Designing a nanobody against the metalloprotease SPCC1442.07c

The target was the ubiquitin and WLM domain-containing metalloprotease SPCC1442.07c of Schizosaccharomyces pombe, possibly just one domain of it: GSIYTFNELVVLDYPHKDRALRYLERLRDDTGIKKIMDSHRWTVPLLSEMDPAEHTRHDSKTLGLNHNQGAHIELRLRTDRYDGFRDYKTVKSTLIHQLTHNVHGEHDSSFWELFRQLTKEADAADLL

Starting nanobody, numbered sequentially along the chain: QVQLQESGGGLVQAGGSLRLSCAASGSTDRIKSIGWYRQAPGKQRELVAVILYGKLVYADSVKGRFTISRDNAKNTVYLQMDSLRPEDTAVYYCNADLRSPDGPDYWGQGTQVTVSS

Here is the predicted structure of the unmutated complex.
Amino acid sequence: GSIYTFNELVVLDYPHKDRALRYLERLRDDTGIKKIMDSHRWTVPLLSEMDPAEHTRHDSKTLGLNHNQGAHIELRLRTDRYDGFRDYKTVKSTLIHQLTHNVHGEHDSSFWELFRQLTKEADAADLL
Amino acid sequence: QVQLQESGGGLVQAGGSLRLSCAASGSTDRIKSIGWYRQAPGKQRELVAVILYGKLVYADSVKGRFTISRDNAKNTVYLQMDSLRPEDTAVYYCNADLRSPDGPDYWGQGTQVTVSS
């Protein structure tokens, strides 16, 4: 398979962890995500579930993090009740947001331009 | 801020062992994950082993041969590398991710591991 992918998928030891793992696998195998990873030649060594008990510095609405320009991306998969999962389209959009941080660290105009471009590329791949 | 200092790299024959050390100093109480990535010439950087929220994570290629461990009193993470193979040849980087989303992540300068056949 393509080397432009997510190499290790890690979930935490919470109820329904098999579903959490399948969620990450669905994102890895998503046609749109695969297309933008291939097009931009991105490899992410570690994609993990964000600990639902871990707090952001400021609120519980932080949905993703990108560490070290894509060496490790975290995604919040679970709702505040821990037994439910967030909407796929929202989590996929969060992943694209985190992939944009591979190139732009700050949320400046260049970041948002790339984010919009990647979203369009992923959407186009889904329609084909 | 966190500073990372690697040591223990070197030249070793296939089948041999090395132990890498990564000493962390500074504001180490905020570390979410710490561990090792490696990069061979012409290849993408890849995960080797990390401790993430206390869980040990290994790349498939090193499972059973490498062991990551942490001495909290010394703020030091170790990578015991046994049964080394020529394909393990790479620069090994210690990496720490912090809980703070605003702070930069930290890398050591890297230590060369060369496994001769």

The structures and binding effects described here, however plausible, were computed rather than measured.

Trial 1. D105->Q replaced a CDR3 aspartate that lay against target H67 and N68, hydrogen-bonding to H67 and the N68 backbone. The variant was predicted to bind less tightly than the parent sequence, here the starting design. Glutamine touched both residues but made neither bond, perhaps because the longer side chain misplaced its polar tip.

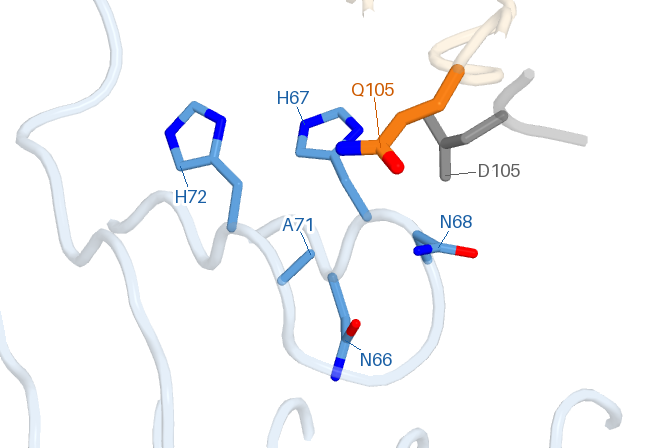
D105->Q near target H67 and N68, with the old side chain gray, the new one orange and target residues blue. In every panel, a dashed line is a polar contact in that particular model; the text goes by what most predictions agree on, which may be fewer bonds.

Trial 2. L52->R changed a CDR2 leucine resting on target H72. Under this swap, the modelled interaction was disfavoured. Arginine formed a salt bridge with target E74 and hydrogen bonds to S48 and the E49 backbone, but the H72 packing disappeared and binder K32 and Y53 each lost a contact. The polar gains apparently did not repay the lost packing.

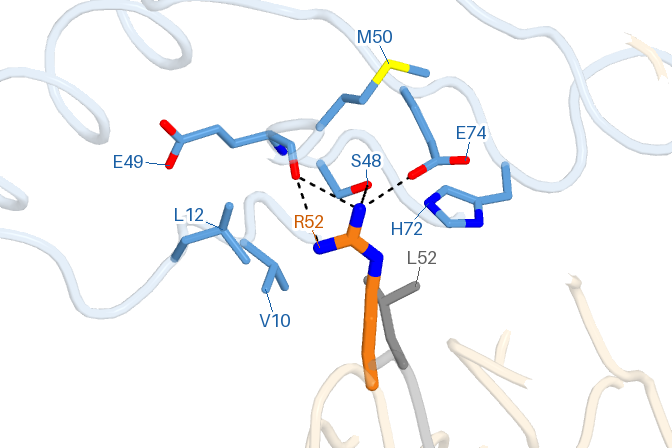
L52->R among target S48, E49, H72 and E74.

Trial 3. K32->H + D105->Q paired the glutamine with a change to the CDR1 lysine that salt-bridged target E74. Predicted affinity was maintained, and the parent sequence stayed. Histidine hydrogen-bonded to E74 and glutamine to target Q69, while the binder's A96 backbone bonded to target N68. Since D105->Q alone had lost ground, the histidine seemed to compensate.

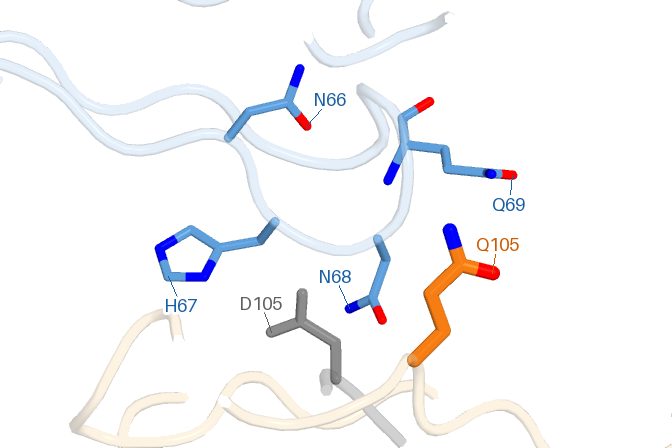
D105->Q beside target H67, N68 and Q69.

Trial 4. D105->A trimmed the aspartate that bonded to target H67 and N68 down to a methyl group. The variant was expected to bind less tightly. Alanine made no lasting contact, presumably being too short and unable to form side-chain hydrogen bonds.

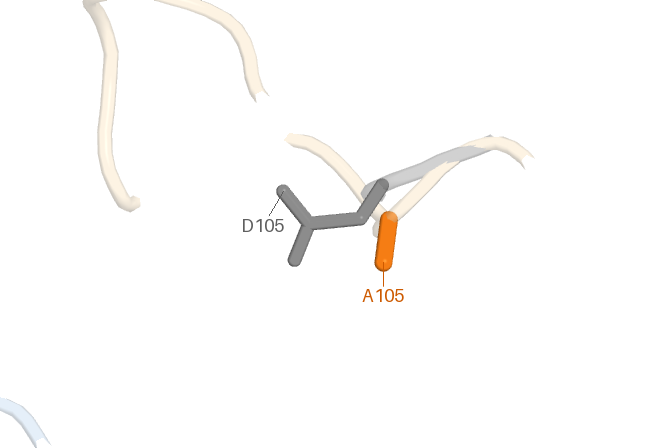
D105->A with the old binder overlaid on the new pose and no target residue close enough to draw.

Trial 5. Y53->F removed the hydroxyl from a CDR2 tyrosine that touched target D51 and E54 and hydrogen-bonded to E74. The modelled interaction was essentially unaffected, and the swap was not kept. The pose shifted, bringing the ring onto target V10 and L12, and binder L52 and V57 onto target L46. These hydrophobic contacts may have balanced those lost.

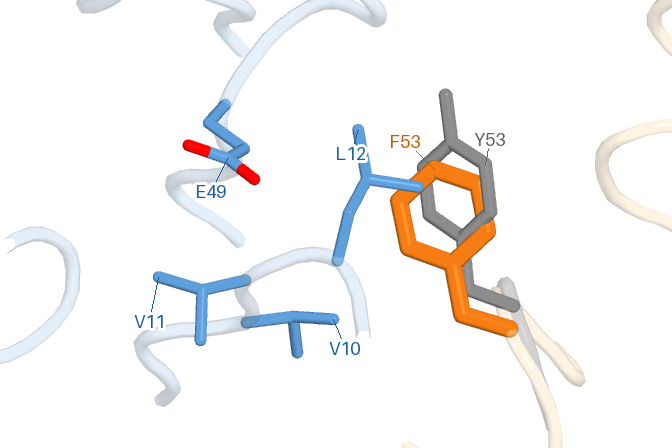
Y53->F near target V10 and L12, with the old binder overlaid on the new pose.

Trial 6. D105->I put a branched hydrophobe in place of the aspartate bonded to target H67 and N68. Predicted affinity worsened sharply. Isoleucine touched only H67, and binder D97 lost its hydrogen bond to target H72. The damage probably spread beyond the position's own lost bonds.

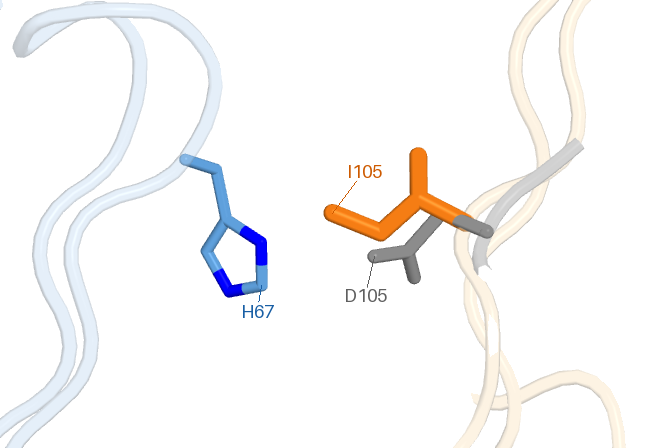
D105->I beside target H67, with the old binder overlaid on the new pose.

Trial 7. T28->V altered a CDR1 threonine that made no lasting target contact. The variant was predicted to bind more tightly and became the parent sequence. Valine also stayed clear of the target. The binder's D60 backbone gained a hydrogen bond to target E8, and K32 lost its packing against target E74, but the contacts offered no clear explanation.

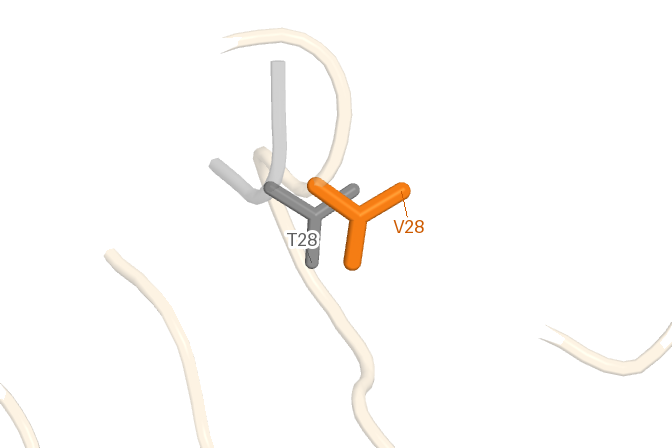
T28->V, with no target residue close enough to draw.

Trial 8. Y58->F + P101->L changed a CDR2 tyrosine grazing target E8 and a CDR3 proline resting on target T56. Under this pair, the modelled interaction was disfavoured. Phenylalanine still grazed E8, while leucine only brushed target H55, T56, T62 and L65. Losing proline's rigidity may have loosened CDR3, though the two effects could not be separated.

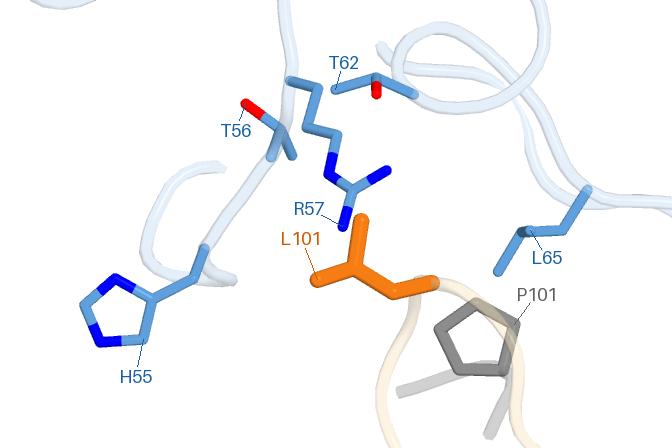
P101->L among target H55, T56, T62 and L65.

Trial 9. D105->Q returned on the V28 parent sequence, where aspartate still bonded to target H67 and the N68 backbone. Predicted affinity worsened greatly. Glutamine held H67 but missed N68, and binder Y53 and D60 lost hydrogen bonds to target E54 and E8. Holding H67 alone was apparently insufficient.

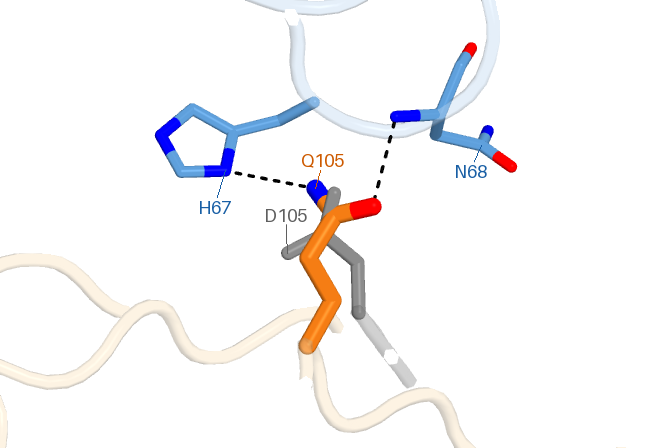
D105->Q beside target H67 and N68.

Trial 10. D97->L replaced a CDR3 aspartate that lay against target H67 and hydrogen-bonded to H72. The variant was expected to bind more tightly and became the new parent sequence. Leucine kept only the H67 contact, and the pose shifted: framework Y37 left target P45 and bonded to N68, while binder K32 met target E54. Covering a histidine ring with leucine plausibly cost less than stripping water from a carboxylate.

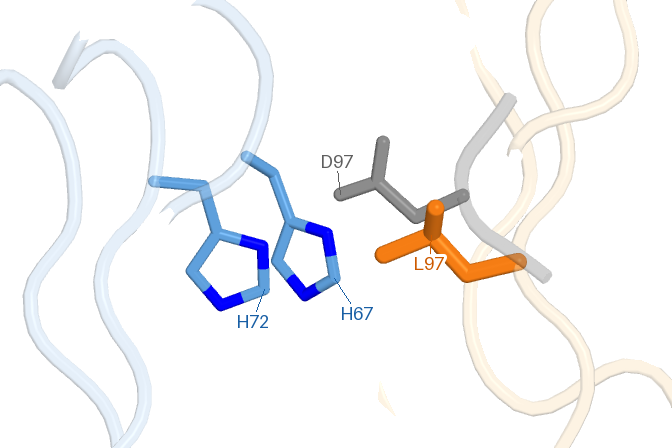
D97->L beside target H67 and H72.

Trial 11. R99->G removed a CDR3 arginine that by now only skimmed target E54. The modelled interaction was disfavoured. Glycine skimmed E54 too, so contacts did not explain the decline. A floppier loop, or the loss of positive charge near an acidic residue, might have been responsible.

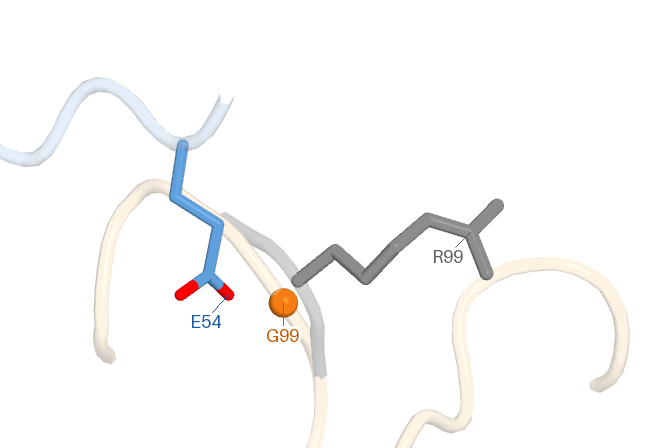
R99->G near target E54.

Trial 12. Y58->F + R99->K made conservative changes to residues lightly touching target E8 and E54, respectively. Predicted affinity was maintained, and neither swap was kept. Both light contacts persisted, although binder Y53 lost its bond to E54. Lysine may have preserved the charge or backbone restraint that glycine lacked.

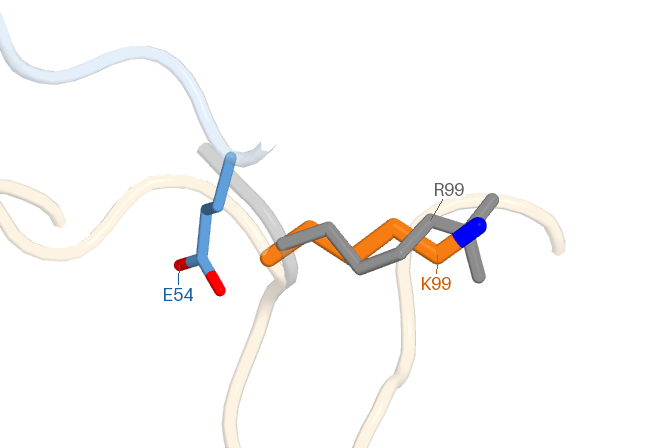
R99->K near target E54.

Trial 13. D105->L replaced the aspartate, which in the shifted pose hydrogen-bonded just to target N68. The variant was predicted to bind less tightly. Leucine leaned on target H67 instead. As with alanine and isoleucine, the likely cost was a missing hydrogen bond.

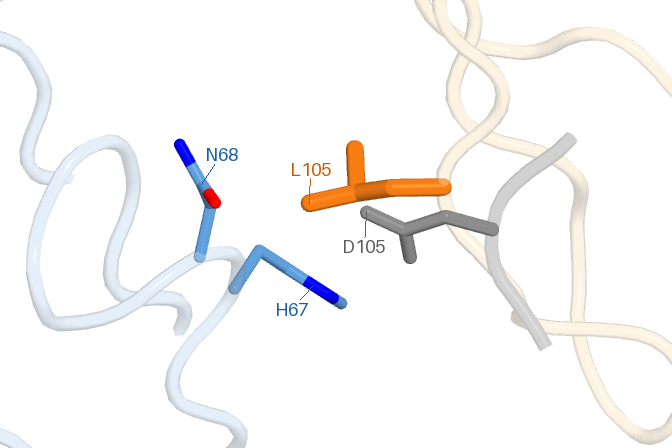
D105->L beside target H67 and N68.

Trial 14. V57->K changed a CDR2 valine nestled against target E8 and L46, both in strands. Under this swap, the modelled interaction was disfavoured. Lysine salt-bridged E8 and touched target V10 but left L46. As at position 52, a new ion pair seemed a poor trade for compact hydrophobic packing.

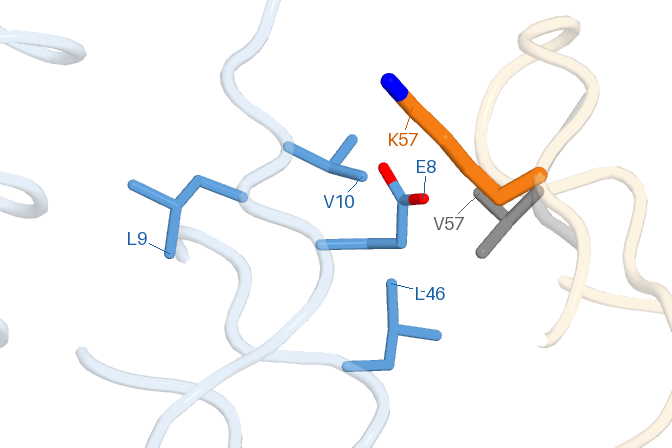
V57->K among target E8, V10 and L46.

Trial 15. K55->D + L97->K changed the leucine on target H67 and a CDR2 lysine that salt-bridged target D13 and bonded to the V11 backbone. Predicted affinity worsened severely. No reliable pose emerged, so new contacts could not be assigned. Repulsion from D13, a buried charge beside H67, or both could have contributed.

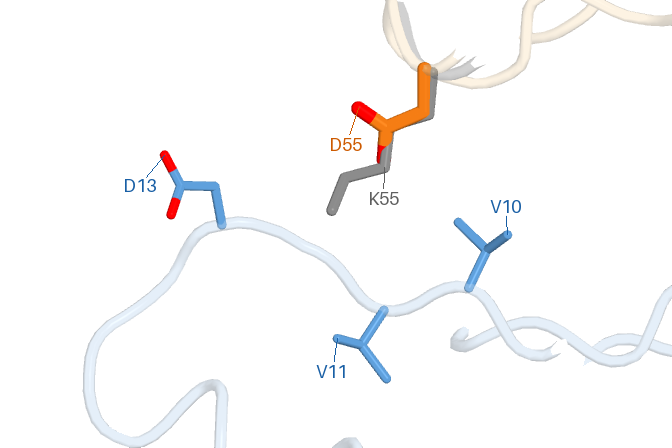
K55->D near target V10, V11 and D13.

Trial 16. V28->I + L97->T enlarged the non-contacting CDR1 valine and shrank the leucine covering target H67. The variant was expected to bind far less tightly. Isoleucine made no lasting contact and threonine still touched H67, but the contacts of binder K32 with target E54 and of binder Y37 by hydrogen bond with target N68 were lost. Both had arrived with leucine, hinting that it supported the shifted pose, though neither swap was tested alone.

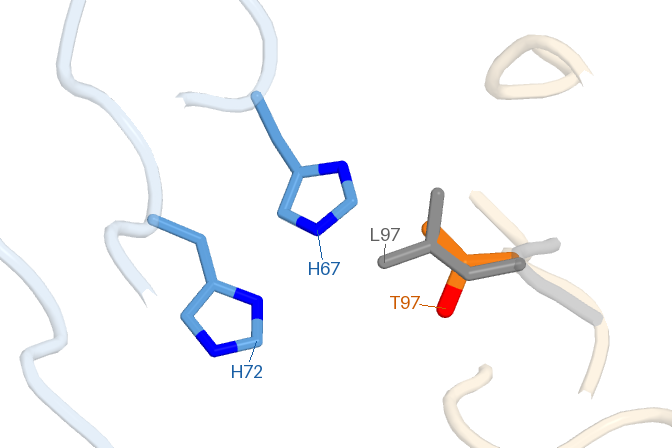
L97->T beside target H67 and H72.

Trial 17. L56->P + D105->Q changed a CDR2 leucine with no lasting target contact and the aspartate bonded to target N68. The modelled interaction was favoured, and both swaps entered the parent sequence. Proline stayed off the target, glutamine kept the N68 bond, and binder S100 settled against target H55, bonding to its backbone. Proline may have stiffened CDR2, or the shifted pose may have suited glutamine; neither swap could be credited alone.

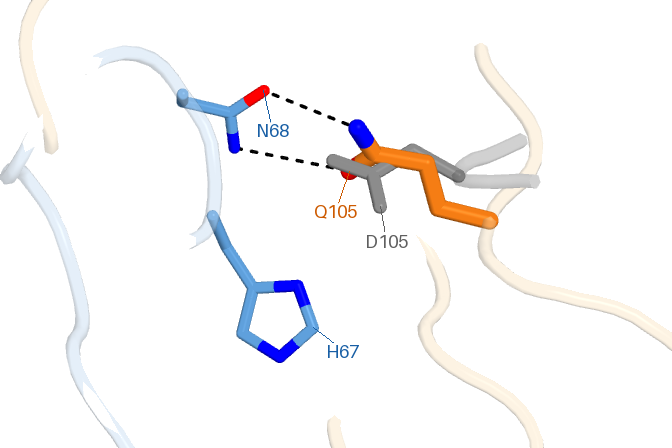
D105->Q beside target H67 and N68.

Trial 18. P101->L replaced the CDR3 proline, now lightly touching target H55, T56 and R57. Predicted affinity worsened markedly. Leucine packed against target H55 and T62, but binder S100 lost both its contacts with H55. Proline probably mattered for shaping the loop, consistent with trial 8.

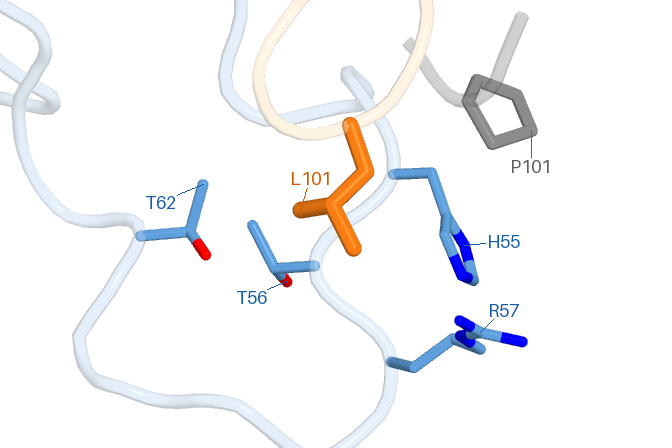
P101->L among target H55, T56, R57 and T62.

The best design came from trial 17, carried T28->V + L56->P + D97->L + D105->Q, and was predicted to bind far more tightly than the start, with a confidently modelled interface.

Final sequence: QVQLQESGGGLVQAGGSLRLSCAASGSVDRIKSIGWYRQAPGKQRELVAVILYGKPVYADSVKGRFTISRDNAKNTVYLQMDSLRPEDTAVYYCNALLRSPDGPQYWGQGTQVTVSS

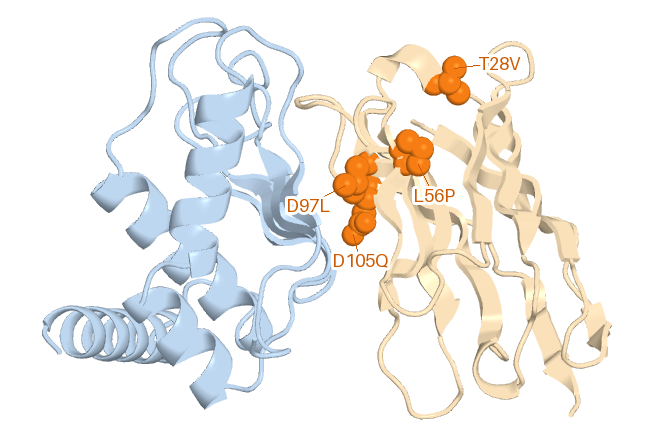
The final complex, with the target pale blue, the binder pale orange and side chains that differ from the start as orange spheres.

Against this target, the predictions favoured hydrophobic side chains over the strands: binder L52 on target V10, L46 and H72, with binder V57 and L47 also on L46, and binder L97 on target H67. An aromatic ring at binder position 53 reached the nearby target L12. Target N68 called for polar partners, supplied by binder Y37 and Q105, with W107 packed alongside, although glutamine at 105 accompanied a gain only together with P56 in the shifted pose. Binder K32 and K63 paired with the acidic target E54 and E74, and E8, respectively, while binder S100 held target H55, apparently braced by P101. Binder position 99 accepted arginine or lysine, and V28 helped without touching the target. The predictions argued against long positive side chains at 52 and 57, nonpolar ones at 105, glycine at 99, leucine at 101, and the pairs K55->D + L97->K and V28->I + L97->T.